The target was head decoration protein D of bacteriophage lambda, which stabilizes the phage capsid. The site was a patch of β-strands bordered by loops.

Target sequence: MSKFVETTYTNKKSILKFPDHYVNLTVTVSDAGVTANAEGKKIVPAGTIVGGGFLASESVMAVKKNDAAAEGVLFNDVDVTYGPAPGAAMIHGFVALDKLPEVPTAEAIAALKQITFLK

Starting nanobody sequence: QWQLVESGGGLVQAGGSLRLSCTASGFTISNRIVGWYRQTAGNEREWVAFITKSGYPDYADSVKGRFTISRDNAKNTVYLQMNSLKPEDTAVYYCATNKRPGPPETDFTLYWGQGTPVTVSS

A model of the two together, with the target as the first chain:
Amino acid sequence: MSKFVETTYTNKKSILKFPDHYVNLTVTVSDAGVTANAEGKKIVPAGTIVGGGFLASESVMAVKKNDAAAEGVLFNDVDVTYGPAPGAAMIHGFVALDKLPEVPTAEAIAALKQITFLK
Amino acid sequence: QWQLVESGGGLVQAGGSLRLSCTASGFTISNRIVGWYRQTAGNEREWVAFITKSGYPDYADSVKGRFTISRDNAKNTVYLQMNSLKPEDTAVYYCATNKRPGPPETDFTLYWGQGTPVTVSS
């Protein structure tokens, strides 16, 4: 099928500096602390620094952790309007700093030993 | 071709039990996080439970201790055992998983079943 649809758009907010060099981990993304936007949707944006213990246990949901507890960088926007939802956390790769929704703290950068943040 | 089919809903008296099933066809759920959500009349869907690929469950506070999620990968099926049912559990129950498994994945659009209605009478 050669139909042009919205699905050719996959990641308008790519956080990757080098698109061929990354490793993602599938995680459940928590809706805790996520406020609704003007459309009433609760979105955790790509580039959010996440953690909470999900590297040690798949039972632990990924939450925002822009601090020493950082474990990864959210690879894609995740819609958590209806509650927790699956997403991808980058655990290794090269991140474009200007694509992130907020500046990583020094503590988060130090915790994310397999992620290089580049200008 | 790819389907999630919920079953096991029905009418039950308060304090009763139901077991819901979510069976996938056209794809394998063994490598996926699978969730149950529910929608009461006039409200948004709300999360009920998740089960991880290795079988670890998690629950919304409103159902914790009463509902049990489990998986049988040989049957390509996830179950929701609902005990001590209350009238406020009346809803259409949906199972959902990500549309396509596999790393690396950049689109985690949820793939929904059609739902199974549950009515809990007093």
């Amino acid at each position: 099928m050669s139909k042009f649809v919205e699905t050719t758009y996959t990641n308008k907010k790519s956080i990757l500096k080098f698109p061929d060099h990354y490793v993602n981990l599938t995680v459940t993304v928590s809706d805790a602390g996520v406020t609704a936007n003007a459309e009433g949707k609760k979105i955790v944006p790509a580039g959010t620094i996440v953690g909470g213990g999900f590297l040690a246990s798949e039972s632990v949901m990924a939450v925002k952790k822009n601090d020493a507890a950082a474990e990864g960088v959210l690879f894609n926007d995740v819609d958590v309007t209806y509650g927790p939802a699956p997403g991808a956390a980058m655990i290794h790769g090269f991140v474009a700093l200007d694509k992130l929704p907020e500046v990583p703290t020094a503590e988060a950068i130090a915790a994310l030993k397999q992620i290089t943040f580049l200008k | 071709q790819w389907q999630l089919v919920e079953s096991g809903g029905g009418l039950v008296q308060a304090g009763g039990s139901l077991r819901l099933s979510c069976t996938a066809s056209g794809f394998t759920i063994s490598n996926r996080i699978v969730g149950w959500y529910r929608q009461t009349a006039g409200n948004e869907r709300e999360w009920v439970a998740f089960i991880t690929k290795s079988g670890y469950p998690d629950y919304a506070d409103s159902v914790k201790g009463r509902f049990t999620i489990s998986r049988d990968n040989a049957k390509n099926t996830v179950y929701l055992q609902m005990n001590s049912l209350k009238p406020e559990d009346t809803a259409v129950y949906y199972c959902a998983t990500n549309k396509r498994p596999g790393p690396p994945e950049t689109d985690f659009t949820l793939y929904w079943g059609q739902g199974t209605p549950v009515t809990v009478s007093s």

The binder's framework covered target Tyr82 and Pro84, its CDR1 and CDR2 loops faced target Thr26, Thr28, Glu58 and Ser59, and CDR3 lay over target Pro86. Structures and outcomes were computed, not measured, with each effect derived by comparing predicted interfaces. Each trial mutated the working design, the best variant up to that point.

## Trial 1

Ser54→Val + Tyr56→Phe removed two CDR2 hydroxyls. Ser54 had hydrogen-bonded to target Glu58, and Tyr56 had rested against target Ser59. Predicted binding was weaker, and no reliable pose emerged. Valine's side chain cannot donate a hydrogen bond to glutamate, which may have contributed.

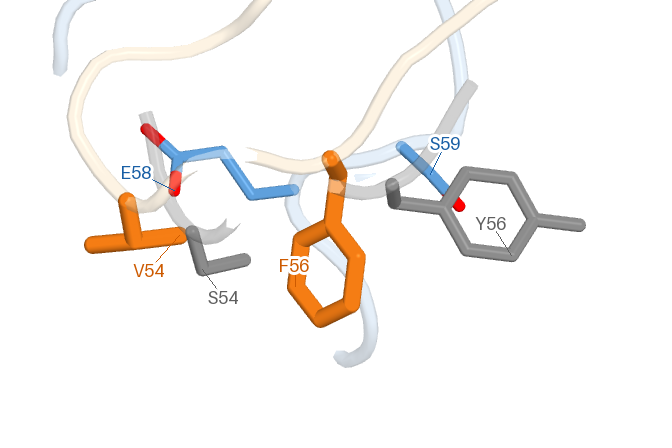
Ser54→Val + Tyr56→Phe are shown with old side chains gray, new ones orange, and target Glu58 and Ser59 blue. Each close-up shows one of several predicted models, with close polar atoms joined by dashes; the text goes by what most predictions agree on, which may be fewer bonds.

## Trial 2

Ile33→Val + Lys53→Arg altered a CDR1 contact with target Thr26 and a faint CDR2 contact with target Glu58. The calculation showed little preference. In a shifted pose, Arg53 formed a salt bridge with Glu58 and Val33 reached target Pro86, but binder Trp47 left target Met61, perhaps offsetting the gains.

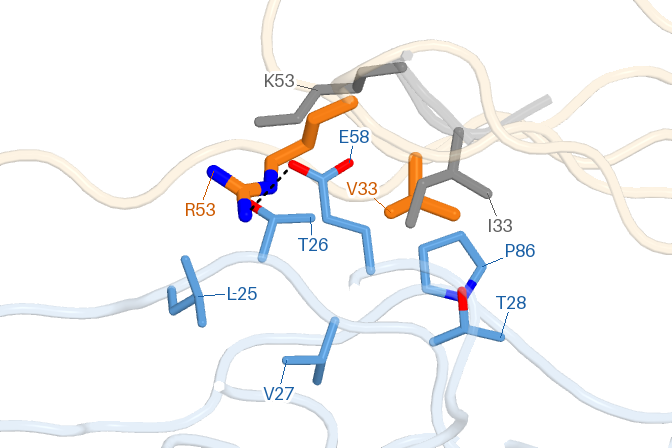
Ile33→Val + Lys53→Arg appear beside target Thr26, Glu58 and Pro86.

## Trial 3

In CDR3, Pro104→Ile + Leu110→Val replaced a proline grazing target Tyr22 and a leucine lying on target Pro86. The pair was disfavored by the calculation. With no dependable pose, contacts could not explain why.

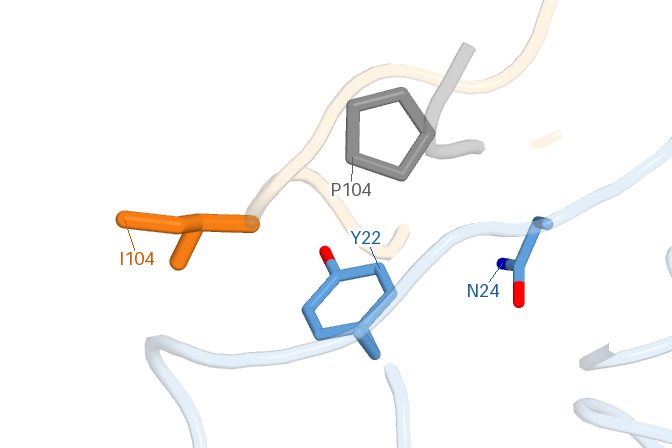
Pro104→Ile is laid onto the earlier pose, with target Tyr22 and Asn24.

## Trial 4

Ile33→Val + Thr106→Gly shortened the side chain against target Thr26 and removed one in CDR3 that had brushed target Thr10 and Asn11. The combination was computed to be unfavorable. The binder's placement was uncertain, leaving the cause unresolved.

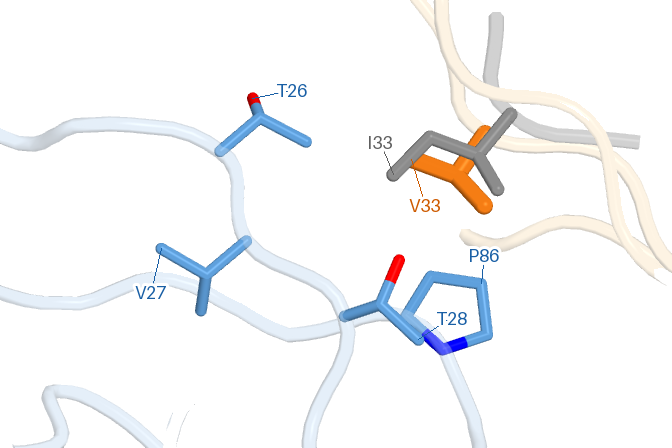
Ile33→Val is shown with target Thr26, Val27, Thr28 and Pro86.

## Trial 5

Ile33→Thr + Lys53→Gly put a polar group at the contact with target Thr26 and removed the side chain near target Glu58. Predicted binding was weaker. No trustworthy pose resulted, so lost nonpolar packing was only a possible reason.

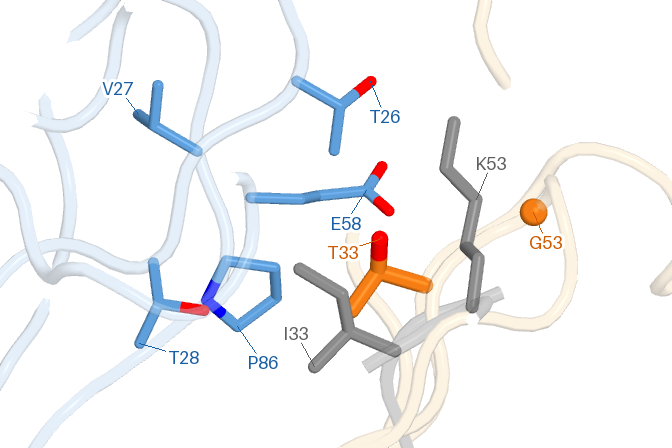
Ile33→Thr + Lys53→Gly appear with target Thr26, Glu58 and Pro86.

## Trial 6

Pro103→Ile + Phe108→Ile changed two CDR3 residues. Pro103 had no consistent partner, whereas Phe108 had spanned target Asn76, Pro86, Gly87 and Ala88. Predicted binding was about the same. The binder shifted, setting Ile108 against target Asn76 and Asp77, which suggested that the aromatic ring was replaceable.

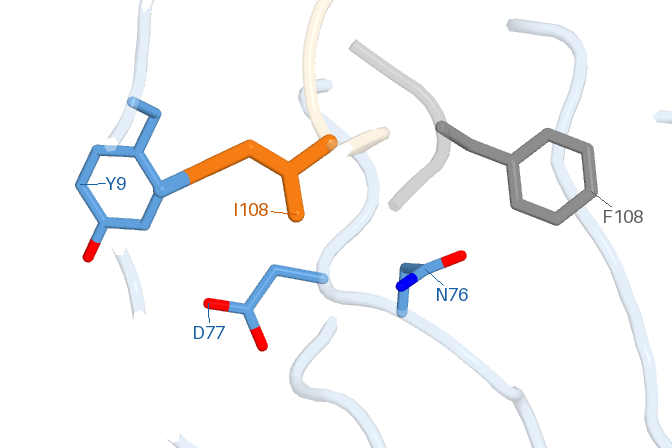
Phe108→Ile is shown near target Tyr9, Asn76 and Asp77, with the old binder laid onto the new pose.

## Trial 7

Ile33→Phe + Leu110→Ile enlarged the residue on target Thr26 and moved the branch point of the one on target Pro86. By the model, the variant was less likely to bind. It could not be placed reliably; since both residues stayed hydrophobic, shape may have mattered.

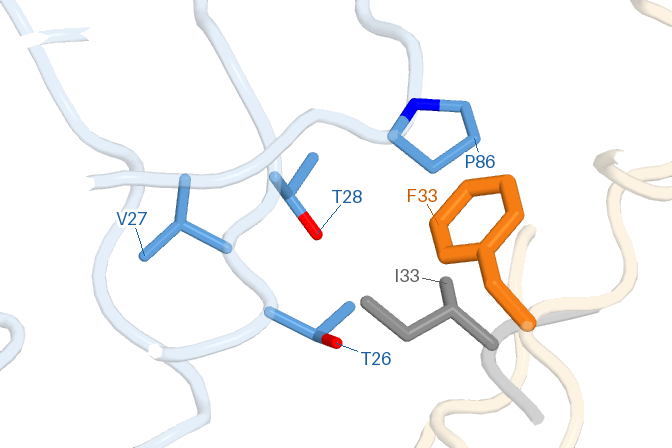
Ile33→Phe appears beside target Thr26, Val27, Thr28 and Pro86.

## Trial 8

Thr106→Gly + Phe108→Gln removed the threonine near target Thr10 and Asn11 and the ring covering target Asn76 and Pro86 through Ala88. The pair was computed to be roughly neutral. In an altered pose, Gln108 kept only the Asn76 contact, again suggesting that the ring was dispensable.

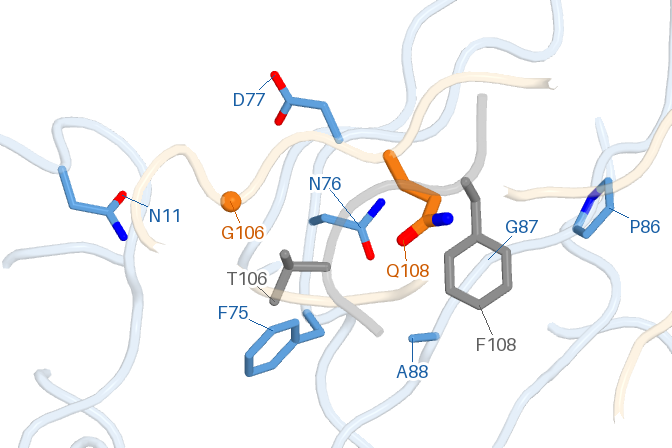
Thr106→Gly + Phe108→Gln are shown with target Asn11, Asn76 and Pro86.

## Trial 9

Phe50→Tyr + Phe108→Leu added a hydroxyl to the CDR2 ring lying on target Thr28, Pro84 and Ala85, and replaced the ring over target Pro86 and its neighbors. The calculation disfavored the variant and gave no credible pose. The hydroxyl may have fitted poorly, though its effect was not isolated.

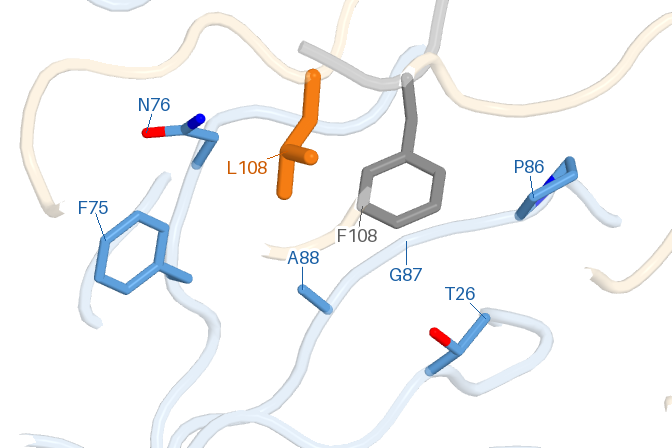
Phe108→Leu appears with target Asn76, Pro86, Gly87 and Ala88.

## Trial 10

Asp58→Leu + Thr106→Gly replaced a CDR2 aspartate at the edge of target Met61 and the threonine skimming target Thr10 and Asn11. Predicted binding was far stronger, and this became the working design.

Binder Leu58 settled against target Thr28 and Ser59, Gly106 lay near target Asn76, and Ser54 lost its backbone hydrogen bond to target Glu58. Leucine plausibly covered this uncharged patch without the cost of stripping water from a carboxylate. Gly106 had brought no gain in earlier pairings, but could have contributed here.

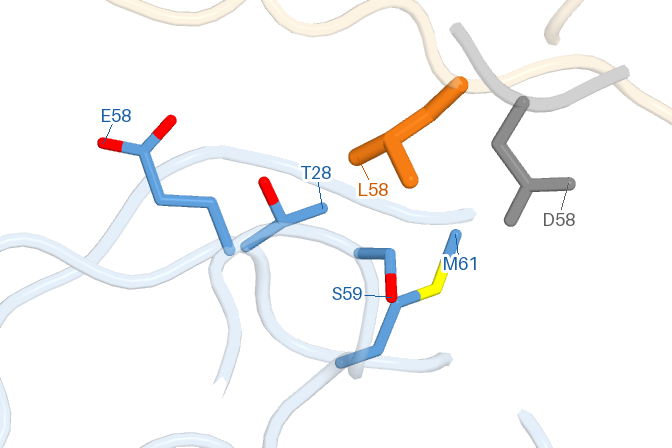
Binder Asp58→Leu is shown with target Thr28, Glu58, Ser59 and Met61.

## Trial 11

Pro104→Met + Phe108→Tyr changed residues that now rested on target Tyr22 and on target Pro86 through Ala88, respectively. Predicted binding hardly changed. The pose moved, Met104 met target Pro19, and Tyr108 made a backbone hydrogen bond with target Asp77. Binder Asn98 replaced Leu110 against Pro86, apparently an even exchange.

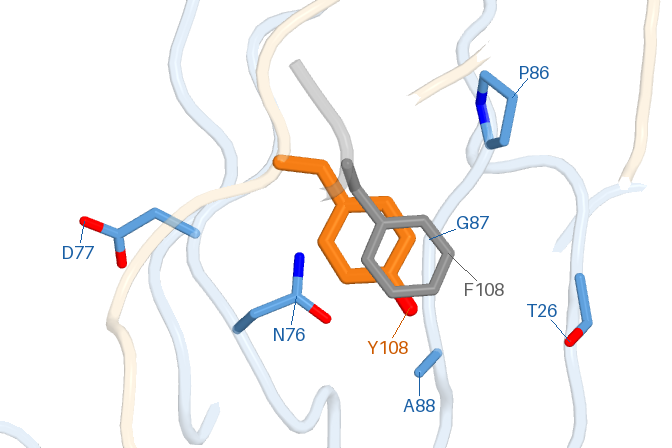
Phe108→Tyr appears beside target Asn76, Asp77, Pro86 and Gly87.

## Trial 12

Leu58→Phe + Phe108→Pro replaced the leucine on target Thr28 and Ser59 and the ring on target Pro86 through Ala88. The calculation strongly disfavored the pair. In the shifted complex, Phe58 traded Thr28 for target Met61, binder Trp47 lost Met61, and Pro108 met target Asp77. The larger ring may have displaced Trp47, or proline may have constrained CDR3, despite new backbone hydrogen bonds from that loop.

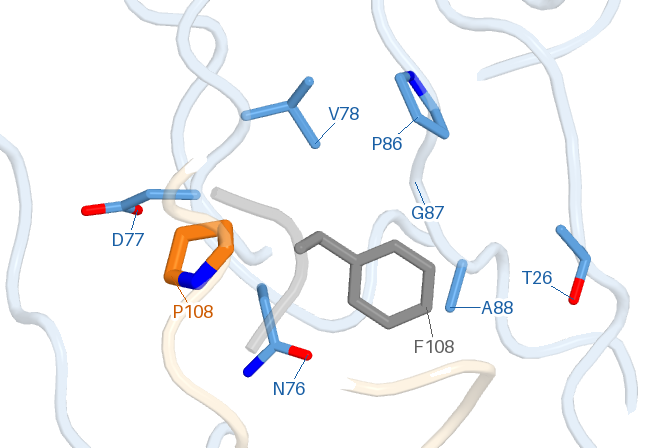
Phe108→Pro is shown with target Asn76, Asp77 and Pro86.

## Trial 13

Ile33→Val + Pro104→Glu altered contacts with target Thr26 and Pro86, and with target Tyr22, respectively. By the model, binding was about equally likely. Val33 lost Thr26, while binder Glu104 and Pro103 gained backbone hydrogen bonds to target Tyr22 and Asn24, possibly in compensation.

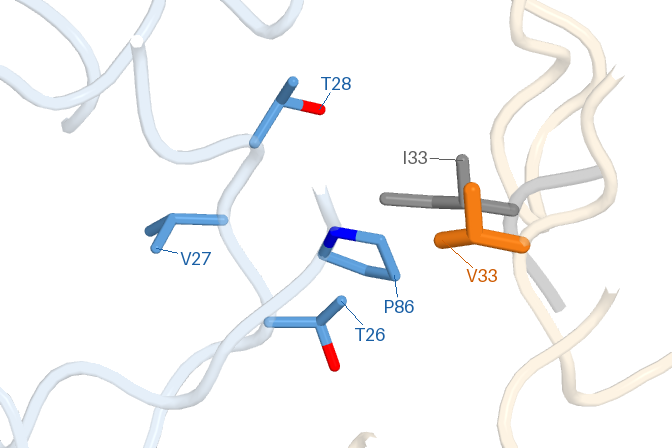
Ile33→Val appears near target Thr26 and Pro86.

## Trial 14

Ser54→Arg + Tyr56→Asn replaced the hydrogen-bond partner of target Glu58 and the ring against target Ser59. The calculation neither favored nor disfavored them. Arg54 lay along Glu58, Asn56 made only glancing contacts, and binder Leu58 gained target Met61. This edge seemed to tolerate other polar residues.

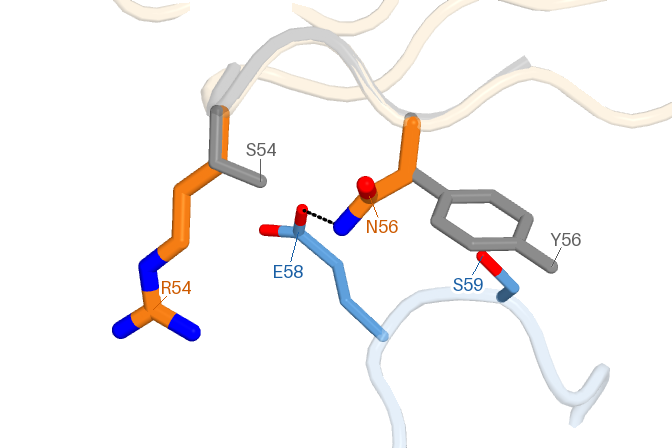
Ser54→Arg + Tyr56→Asn are shown beside target Glu58 and Ser59.

## Trial 15

Pro103→His + Phe108→Gly replaced a proline without a steady partner and removed the ring from target Pro86 through Ala88. The pair was computed to be highly favorable and was carried into the working design.

The pose shifted, and His103 formed a backbone hydrogen bond to target Asn76, while Gly108 scarcely met the target. Binder Ile33 gained target Val27 and Thr28, and Phe50 gained target Met61, although Leu58 left Thr28 and Leu110 left Pro86. Losing a rigid proline and a bulky ring may together have let CDR3 rearrange and the binder sit closer to the strands.

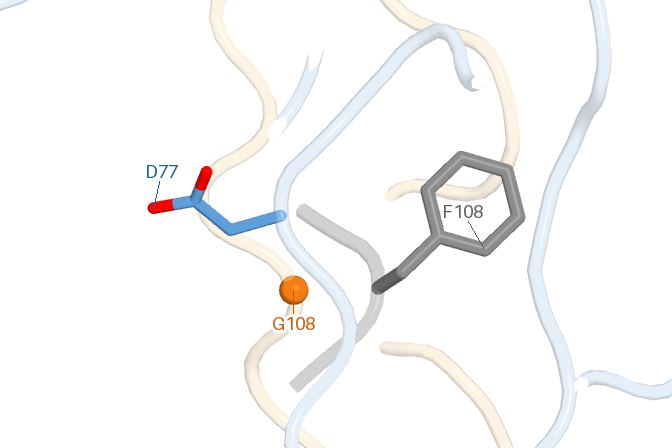
Phe108→Gly is shown near target Asp77, with the old binder laid onto the new pose.

## Trial 16

Tyr56→Phe + His103→Gly changed the ring on target Glu58 and Ser59 and the residue hydrogen-bonded to target Asn76. Predicted binding was weaker. Phe56 lost Ser59, Gly103 lost the hydrogen bond, and binder Pro104 left target Leu16, although contacts formed elsewhere. Glycine may have loosened the loop, and the missing hydroxyl may also have mattered.

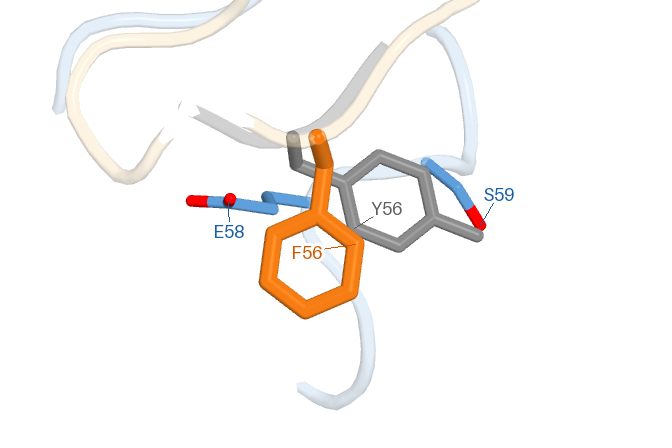
Tyr56→Phe appears with target Glu58 and Ser59.

## Trial 17

Phe50→Tyr + Asn98→Thr altered the ring contacting target Thr28, Met61 and Pro84 through Pro86, and a CDR3 residue hydrogen-bonded to the Pro86 backbone. The variant was far less likely to bind, by the model. Thr98 preserved that bond. Tyr50 hydrogen-bonded to the Pro84 backbone but lost Thr28 and Met61, and binder Leu58 also lost Met61. As in trial 9, a hydroxyl may have disturbed nonpolar packing, though neither trial tested it alone.

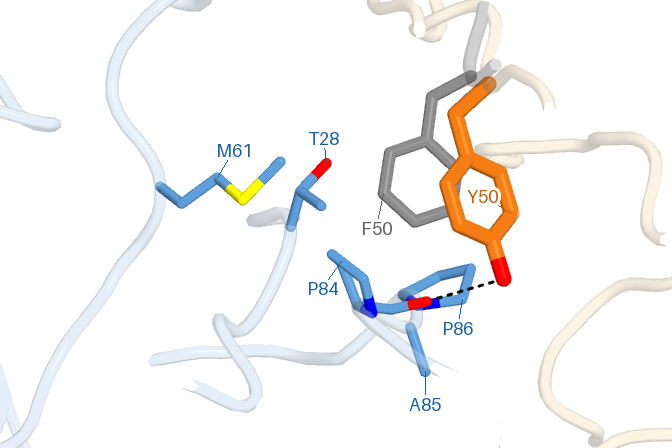
Phe50→Tyr is shown with target Thr28, Met61, Pro84, Ala85 and Pro86.

## What the predictions favored

The best design came from trial 15 and carried Asp58→Leu + Pro103→His + Thr106→Gly + Phe108→Gly. Its interface was confidently modelled, and its predicted binding was far stronger than at the start.

Final sequence: QWQLVESGGGLVQAGGSLRLSCTASGFTISNRIVGWYRQTAGNEREWVAFITKSGYPLYADSVKGRFTISRDNAKNTVYLQMNSLKPEDTAVYYCATNKRPGHPEGDGTLYWGQGTPVTVSS

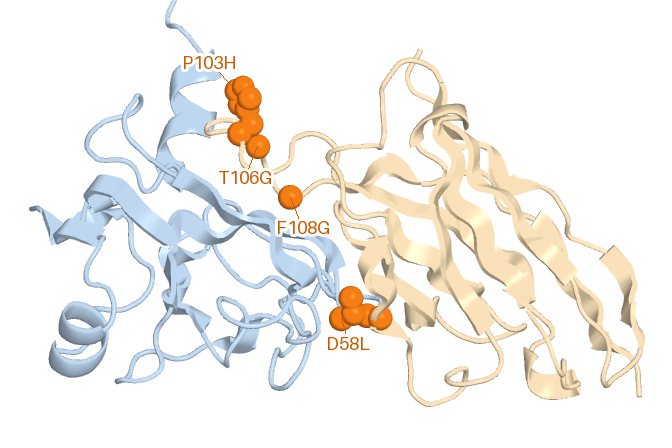
The final complex is shown with the target pale blue, the binder pale orange, and side chains differing from the start as orange spheres.

The predictions favored a hydrophobic center, with binder Ile33 on target Thr26 through Thr28, Phe50 between target Met61 and Pro84 through Pro86, and Leu58 on target Ser59 and Met61. Framework residues Tyr37, Arg45, Trp47 and Trp112 surrounded target Tyr82 but were never varied. Polar side chains at binder positions 52, 54 and 56 suited the edge at target Glu58 and Ser59.

In CDR3, the favored arrangement had histidine at 103 and glycine at 106 and 108. Backbone hydrogen bonds reached target Asn24 and Asn76, and binder Pro104 rested on target Leu16, Tyr22 and Phe75.

Although mutations were only tested in pairs, the predictions argued against tyrosine at binder position 50, phenylalanine at 33 or 58, threonine at 33, glycine at 103, β-branched residues at 110, and nonpolar replacements at 54 and 56.